# Side-chain requirements of a nanobody at the surface of a PX domain protein

A protein surface that mixes polar and nonpolar groups poses two problems at once: a binder must cover the hydrophobic side chains closely, and it must replace the hydrogen bonds that polar groups lose when water is displaced. The site examined here, formed by helices and loops of a PX domain-containing protein from Gnathostomata, was such a surface. None of the binders was made or assayed, and all structures and outcomes were computed.

Target sequence: MSKQLAGELARFYTVTEPQRHPQGYTVYKVTARIVSRRNPEEVQEIVVWKRYSDFKKLHKDLWQIHKNVYKHTELFPPFAKAIVFGRFDESVIKERRQCAEDLLQFSANIPALYKSKQFEDFFKVR

Starting nanobody (VHH): EVQLVESGGGLVQPGGSLTLSCAASGFTFSTSPMAWYRQAPGKKRELVAGIFRSGISVYDDSVKGRFTISRDNAKNSVYLQMNSLRAEDTAVYYCARIVFISDGSYFPVWGQGTLVTVSS

Modelled complex:
């Protein structure tokens, strides 16, 4: 998927619809809406389904990029810790969904993050 | 025009409580991370608490369990509930937003601040 230059596109991300996968983990619907600022009727929508470990890997990768480039590390979104017990609890699923959405939307404001290979690969359809 | 207006500061006794409010305008509040910073006399400004668009919050260790940050996107407002106040909490408290620049940089921008004095 190609992205246009920063400043011409507005990027919106949502993480919704937690679903239980038969193999014992939760998958989340990740929706990217990319809108042309010049022509707002031109909207690209990408949907991928992701699980906690996908978000955790993305968070780690984006953190490494962010800490090497920026001074203000205290404002990078936190991410939910790994939990073996209770991972199907509604509160854990909710926290993971919220942290994932915060990470994606924060990254949408920073070209070093949203143009990274790691961020782009996250949205590749399998 | 971006505006952040803090209110609710005042004089309070140790162990007391205050609620700080921040009214925001001039930017898309609902998607912006927000924070409270404080600066005590002779010290550098430090993060007290932050809150992301989702409501997920972070706290400095010195205030964890005593302070609660919250946001109301319908009112474009951020709040800081401060309980069990101590003398060391005396500071000017600043509401802050994160500004993202097209060149890839970002930084906090804060309002005028509201003074909290914790004294017997």
């Amino acid at each position: 998927m190609s992205k246009q230059l920063a400043g011409e596109l507005a990027r919106f991300y949502t993480v919704t619809e937690p679903q239980r996968h038969p193999q014992g983990y939760t998958v989340y619907k990740v929706t990217a809406r990319i809108v042309s600022r010049r022509n707002p009727e031109e909207v690209q929508e990408i949907v991928v389904w992701k699980r906690y470990s996908d978000f955790k890997k993305l968070h780690k990768d984006l953190w490494q990029i962010h800490k090497n480039v920026y001074k203000h590390t205290e404002l990078f979104p936190p991410f939910a810790k790994a939990i073996v017990f209770g991972r199907f609890d509604e509160s854990v699923i909710k926290e993971r969904r919220q942290c994932a959405e915060d990470l994606l939307q924060f990254s949408a404001n920073i070209p070093a993050l949203y143009k990274s290979k790691q961020f782009e690969d996250f949205f590749k359809v399998r | 025009e971006v505006q952040l207006v803090e209110s609710g500061g005042g004089l309070v006794q140790p162990g007391g409580s205050l609620t700080l409010s921040c009214a925001a305008s001039g930017f898309t509040f609902s998607t912006s991370p927000m924070a409270w910073y404080r600066q005590a006399p002779g010290k550098k400004r430090e993060l007290v608490a932050g809150i992301f668009r989702s409501g997920i919050s972070v706290y400095d260790d010195s205030v964890k369990g005593r302070f609660t940050i919250s946001r109301d996107n319908a009112k474009n407002s951020v709040y800081l509930q401060m309980n069990s106040l101590r003398a060391e909490d005396t500071a000017v408290y600043y509401c802050a937003r994160i500004v993202f620049i097209s060149d890839g940089s970002y930084f906090p921008v804060w309002g005028q601040g509201t003074l909290v004095t914790v004294s017997s």

Residues were numbered sequentially along each chain, without an antibody numbering scheme. Each trial made one or two replacements in the baseline, meaning the best binder design up to that point.

## Trial 1. I56T

With I56T in CDR2, binding was predicted to be far better. The starting design could not be placed reliably on the target, whereas T56 lay against target P78, C99 and D102. It hydrogen-bonded to the backbone of target Q98, and to D102 through both its backbone and its side chain. Threonine's hydroxyl probably offered the carboxylate a partner that isoleucine could not. This variant became the baseline.

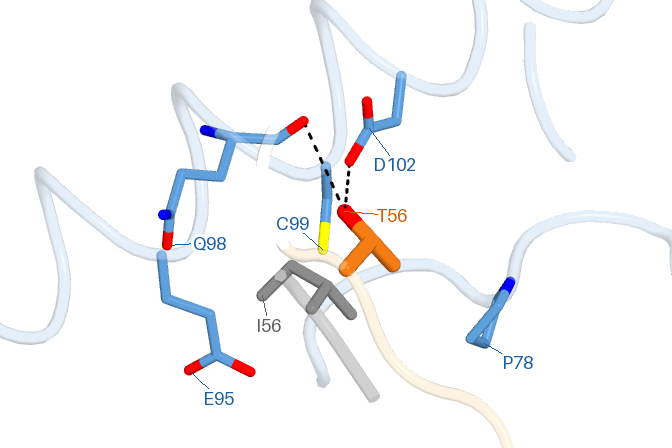
I56T beside target P78, E95, Q98, C99 and D102, with the old side chain in gray, the new one in orange and target residues in blue. These views use one predicted model apiece and draw its polar contacts as dashes; a bond that most other predictions lack is treated as absent in the text.

## Trial 2. S57R and S105G

Judged against the baseline, the variant with S57R in CDR2 and S105G in CDR3 had a far looser predicted hold. Binder S57 had only grazed target P78, as S105 had target Y70, yet the new complex had no dependable arrangement. Arginine's bulk or glycine's flexibility might have been responsible, but such slight contacts did not explain the loss. Both serines were retained.

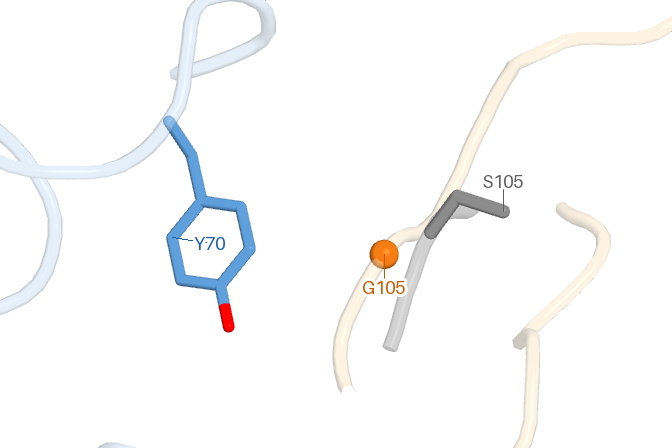
S105G beside target Y70.

## Trial 3. S54A

S54A in CDR2 was assessed as probably giving a better binder. Serine had hydrogen-bonded to target E101 and D102. Alanine gave up those bonds, kept the backbone bonds to target Q98 and D102, and rested against Q98 and E101. The hydroxyl's bonds may not have repaid the cost of removing it from water, leaving a methyl group better suited to this helix face. A54 was carried forward.

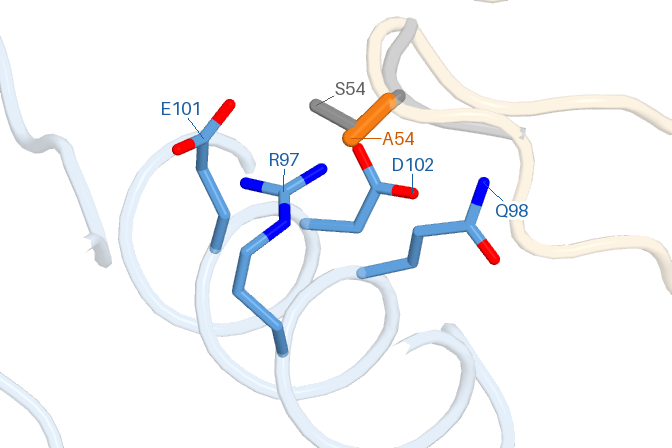
S54A beside target R97, Q98, E101 and D102.

## Trial 4. S102D

With S102D in CDR3, binding was expected to be comparable. Serine and aspartate alike made only marginal contact with target P111, so the added charge probably remained in solvent. The baseline was unchanged.

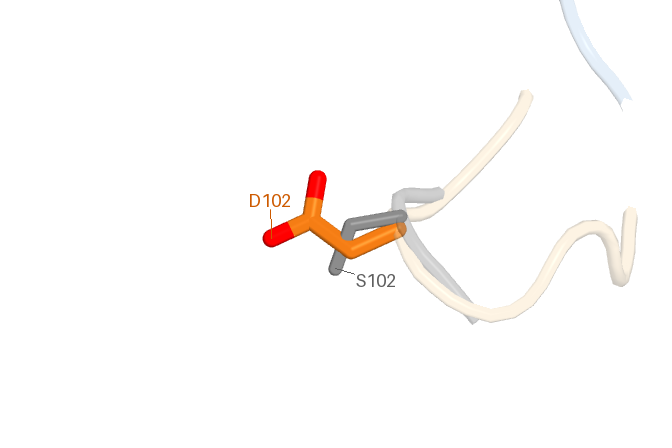
S102D, with no target residue near enough to be drawn.

## Trial 5. F100N

The modelled hold of the CDR3 variant F100N was far looser than the baseline's. The phenyl ring had covered target F106, N109 and I110, of which asparagine reached only N109. The binder shifted, losing the backbone hydrogen bond from its G104 to target Y70 and the contacts of its Y106 with target H66 and Y70. A small amide appeared unable to replace a ring on this largely hydrophobic patch, and F100 was kept.

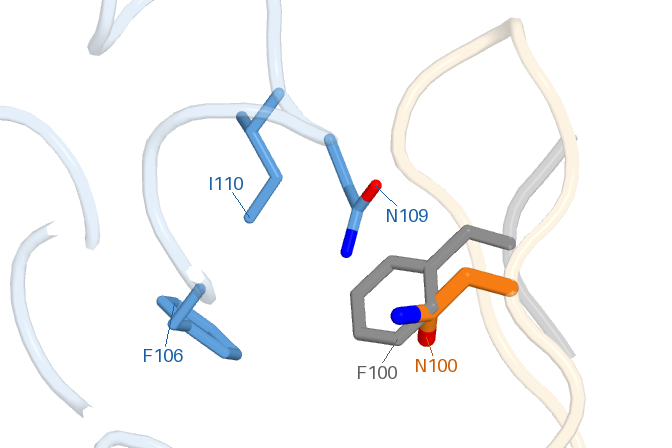
F100N beside target F106, N109 and I110.

## Trial 6. T56M

T56M in CDR2 probably made a far worse binder. Methionine kept the packing against target P78, C99 and D102 and extended it to E95 and Q98, while binder F52 gained contact with target F76 and P78. Of threonine's hydrogen bonds, however, only the one from its backbone to target D102 survived. Broader packing apparently could not compensate for the hydroxyl, in keeping with the poor result for isoleucine. T56 stayed.

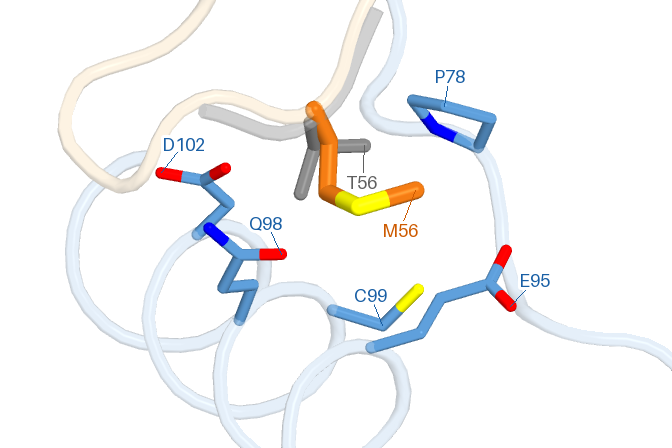
T56M beside target P78, E95, Q98, C99 and D102.

## Trial 7. P33L and F107K

When P33L in CDR1 was combined with F107K in CDR3, binding was predicted to improve. Neither original residue had a persistent target contact; afterwards, L33 just reached target L75, and K107 still had none. Elsewhere, the backbone hydrogen bond to target Y70 passed from binder G104 to D103, and binder Y106 exchanged its contacts with target H66 and Y70 for a hydrogen bond to E74. The benefit may have come from this resettling of CDR3, but could not be assigned to either replacement. Both entered the baseline.

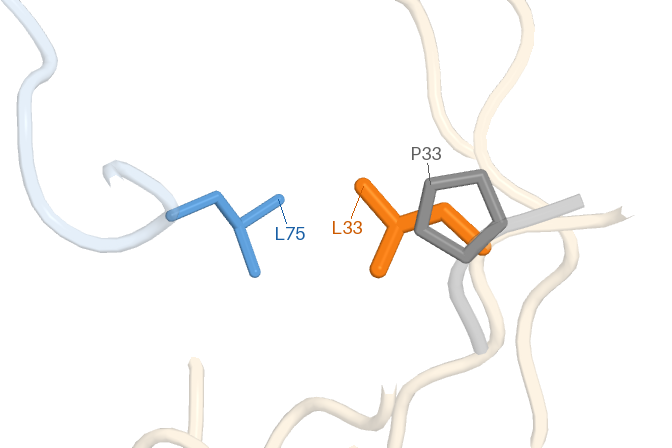
P33L beside target L75.

## Trial 8. F52I and G104F

Relative to the new baseline, F52I in CDR2 with G104F in CDR3 gave a far looser computed hold. Binder F52 had rested on target P77, D102 and F106, while G104 had skimmed target Y70, N109, I110 and P111. The variant had no reliable placement. Removing one ring could have left a gap, and adding the other could have crowded CDR3, but these effects were not separable. Neither replacement was kept.

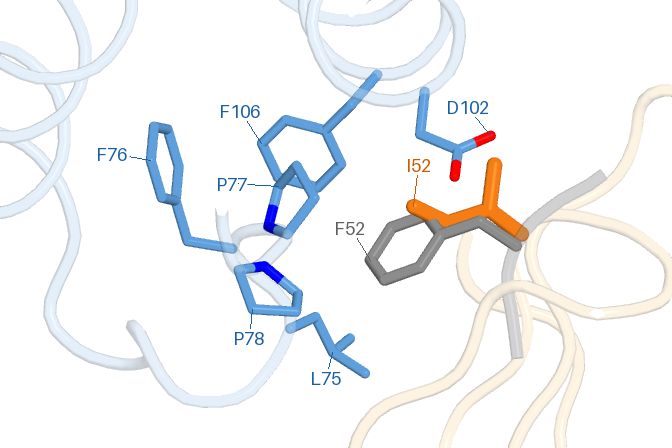
F52I beside target L75, F76, P77, P78, D102 and F106.

## Trial 9. S102R

S102R in CDR3 was probably neutral for binding. Arginine, like serine, only brushed target P111. Since both charges had now been tolerated, the position seemed to lie at the solvated edge of the interface. Serine remained in the baseline.

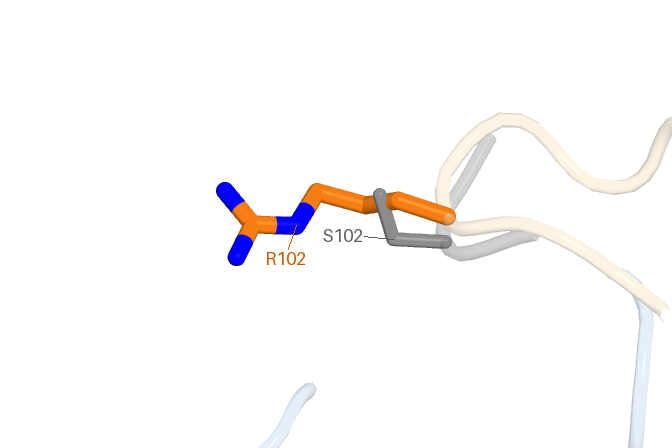
S102R, with no target residue close enough to appear.

## Trial 10. F52I and F100Y

With F52I in CDR2 and F100Y in CDR3, binding was expected to be far poorer. I52 kept contact with target P77 but lost D102 and F106. Y100 kept target I110, traded F106 and N109 for H66 and Y70, and hydrogen-bonded to the backbone of target H72.

The binder moved, bringing its T28 to target R37 and its T31 to target F12 and N109. Meanwhile, binder R53 lost its contacts with target D102 and Q105, and A54 its backbone bond to target Q98. The new contacts apparently did not offset the disturbance of CDR2, although neither replacement could be blamed alone. The pair was set aside.

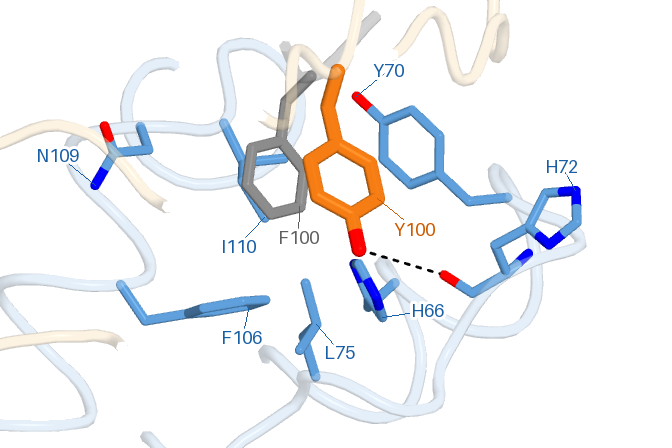
F100Y, with the old binder laid onto the new pose, beside target H66, Y70, H72, L75, F106, N109 and I110.

## Trial 11. R53K

The predicted hold of the CDR2 variant R53K was neither firmer nor looser than the baseline's. Lysine preserved the backbone hydrogen bond to target D102 but lost arginine's packing against target Q105, which suggested that this packing contributed little. R53 was retained.

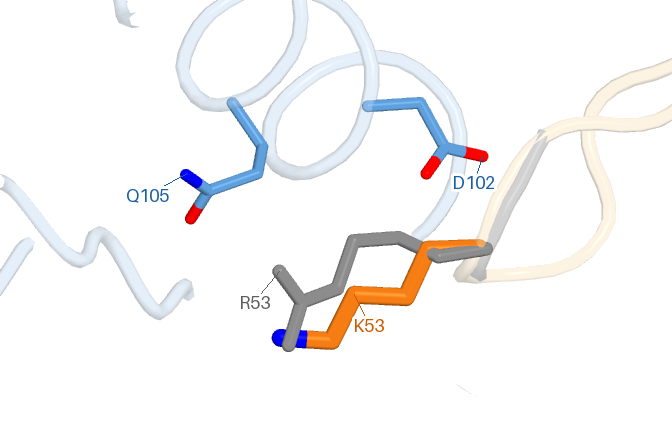
R53K beside target D102 and Q105.

## Trial 12. D103N

D103N in CDR3 probably left binding about the same. Both residues bonded to target Y70 through their backbone, an interaction that needed no side-chain charge. Binder Y106 switched its hydrogen bond from target E74 to the backbone of H72, seemingly an even exchange. The baseline stood.

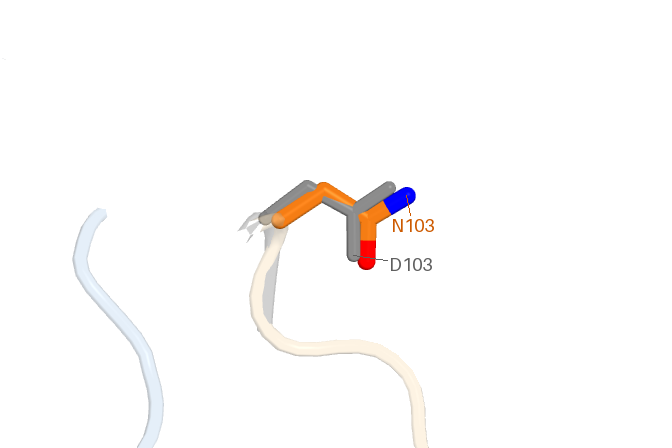
D103N, with no target residue within drawing range.

## Trial 13. F100N

When F100N was made in the baseline that now carried L33 and K107, binding was predicted to be poorer. Asparagine lost the ring's contacts with target F106, N109 and I110 and formed no lasting ones. Binder I101 moved onto target F106 and I110, binder D103 lost its bond to target Y70, and binder Y106 bonded to target H66 instead of E74. Partial cover from I101 might explain why the penalty was smaller than in trial 5. Phenylalanine was again kept.

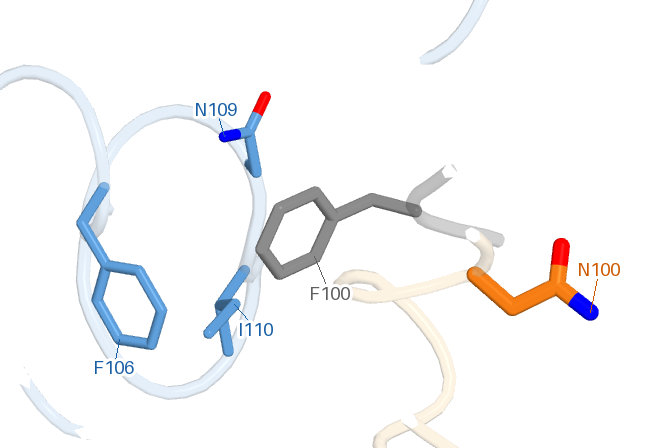
F100N with target F106, N109 and I110.

## Trial 14. R53S

Compared with the baseline, the CDR2 variant R53S had a similar modelled hold. Serine lost the packing against target Q105, kept the backbone bond to target D102 and added a side-chain hydrogen bond to it. The extra bond brought no evident net gain, and the replacement was not adopted.

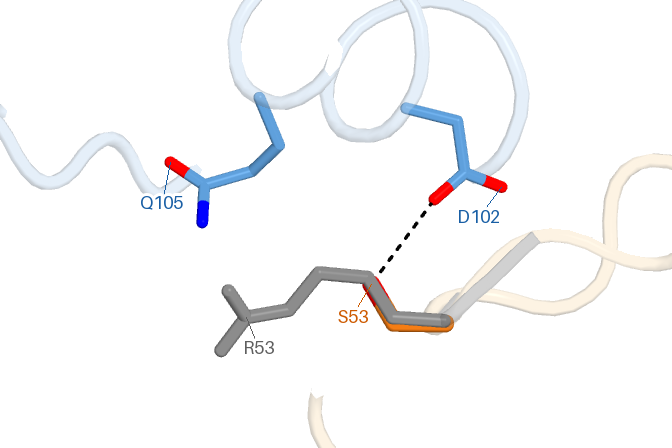
R53S beside target D102 and Q105.

## Trial 15. R53P and T56S

R53P and T56S, both in CDR2, together amounted to a probably neutral change. Proline, which has no backbone NH, lost the bond to target D102 and the packing on Q105, and merely grazed D102. S56 preserved threonine's hydrogen bonds to target D102 and its contact with P78, while packing against C99 in place of D102. Binder L33 and F52 gained packing on target L75 and P78, respectively. The conserved hydroxyl and added packing may have cushioned the lost bond. The baseline did not change.

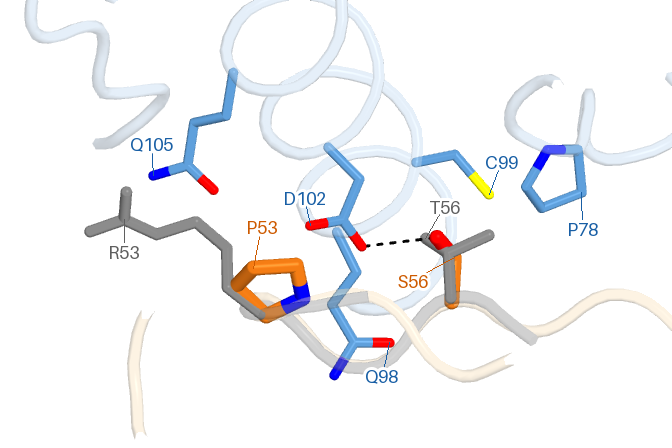
T56S and R53P beside target P78, Q98, C99, D102 and Q105.

## Trial 16. F52V and G104E

With F52V in CDR2 and G104E in CDR3, binding was expected to be far poorer. Whereas F52 had packed against target P77, D102 and F106, and G104 had lain near target Y70 and N109 to P111, this variant could not be positioned with confidence. Valine may have been too small, or glutamate too large and polar, for the space concerned. Both were discarded.

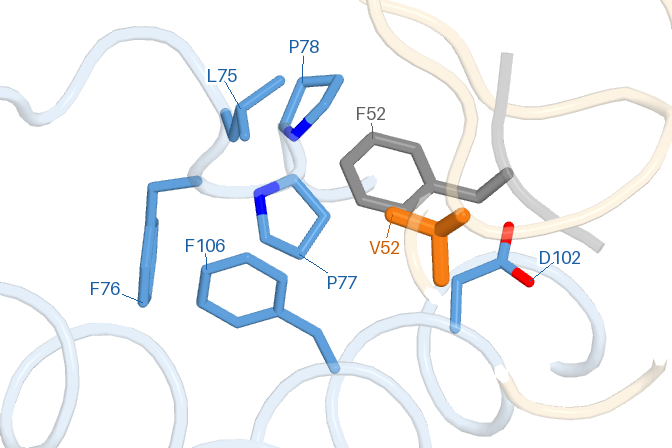
F52V beside target L75, F76, P77, P78, D102 and F106.

## Trial 17. G50V

Judged against the baseline, the CDR2 variant G50V had a far looser predicted hold. Glycine had scarcely reached target L75, and valine packed against it, so the contacts alone did not account for the decline. A branched side chain may have crowded its neighbours or strained the backbone. Glycine was retained.

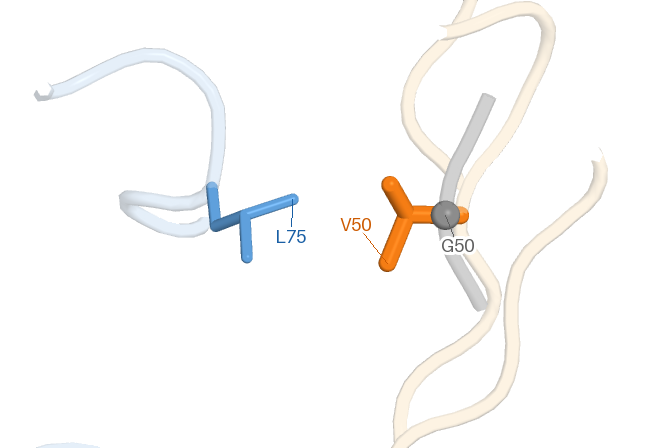
G50V beside target L75.

## The resulting design and the preferences of the site

The best design of the series came from trial 7. It carried P33L, S54A, I56T and F107K, had a confidently modelled interface, and was predicted to bind far better than the start.

Final sequence: EVQLVESGGGLVQPGGSLTLSCAASGFTFSTSLMAWYRQAPGKKRELVAGIFRAGTSVYDDSVKGRFTISRDNAKNSVYLQMNSLRAEDTAVYYCARIVFISDGSYKPVWGQGTLVTVSS

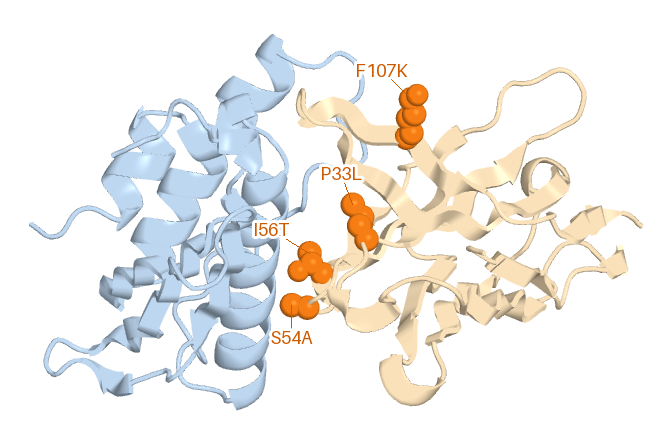
The whole final complex, with the target in pale blue, the binder in pale orange and the side chains that differ from the start as orange spheres.

The predictions favored a CDR2 that surrounded target D102 with backbone hydrogen bonds from binder residues 53 to 56, with alanine at 54 and a small hydroxyl-bearing side chain at 56. Threonine filled that role, and serine was tolerated alongside R53P. Around this polar centre lay nonpolar packing: binder F52 on target P77 and F106, and binder F100 on target F106 and I110. Binder L47, I98 and Y106 covered target L75, and binder V58 met target P78, although these positions were never varied. Binder positions 53, 102 and 103 accepted changes of charge with little predicted effect.

The predictions disfavored isoleucine or methionine at binder position 56, asparagine at 100 and valine at 50. They also supported keeping binder F52 and G104, and S57 and S105, with less certainty because these were changed only in pairs. Overall, they favored small residues against the helix bearing target D102 and phenyl rings over the adjoining hydrophobic surface, and did not reward added contact for its own sake.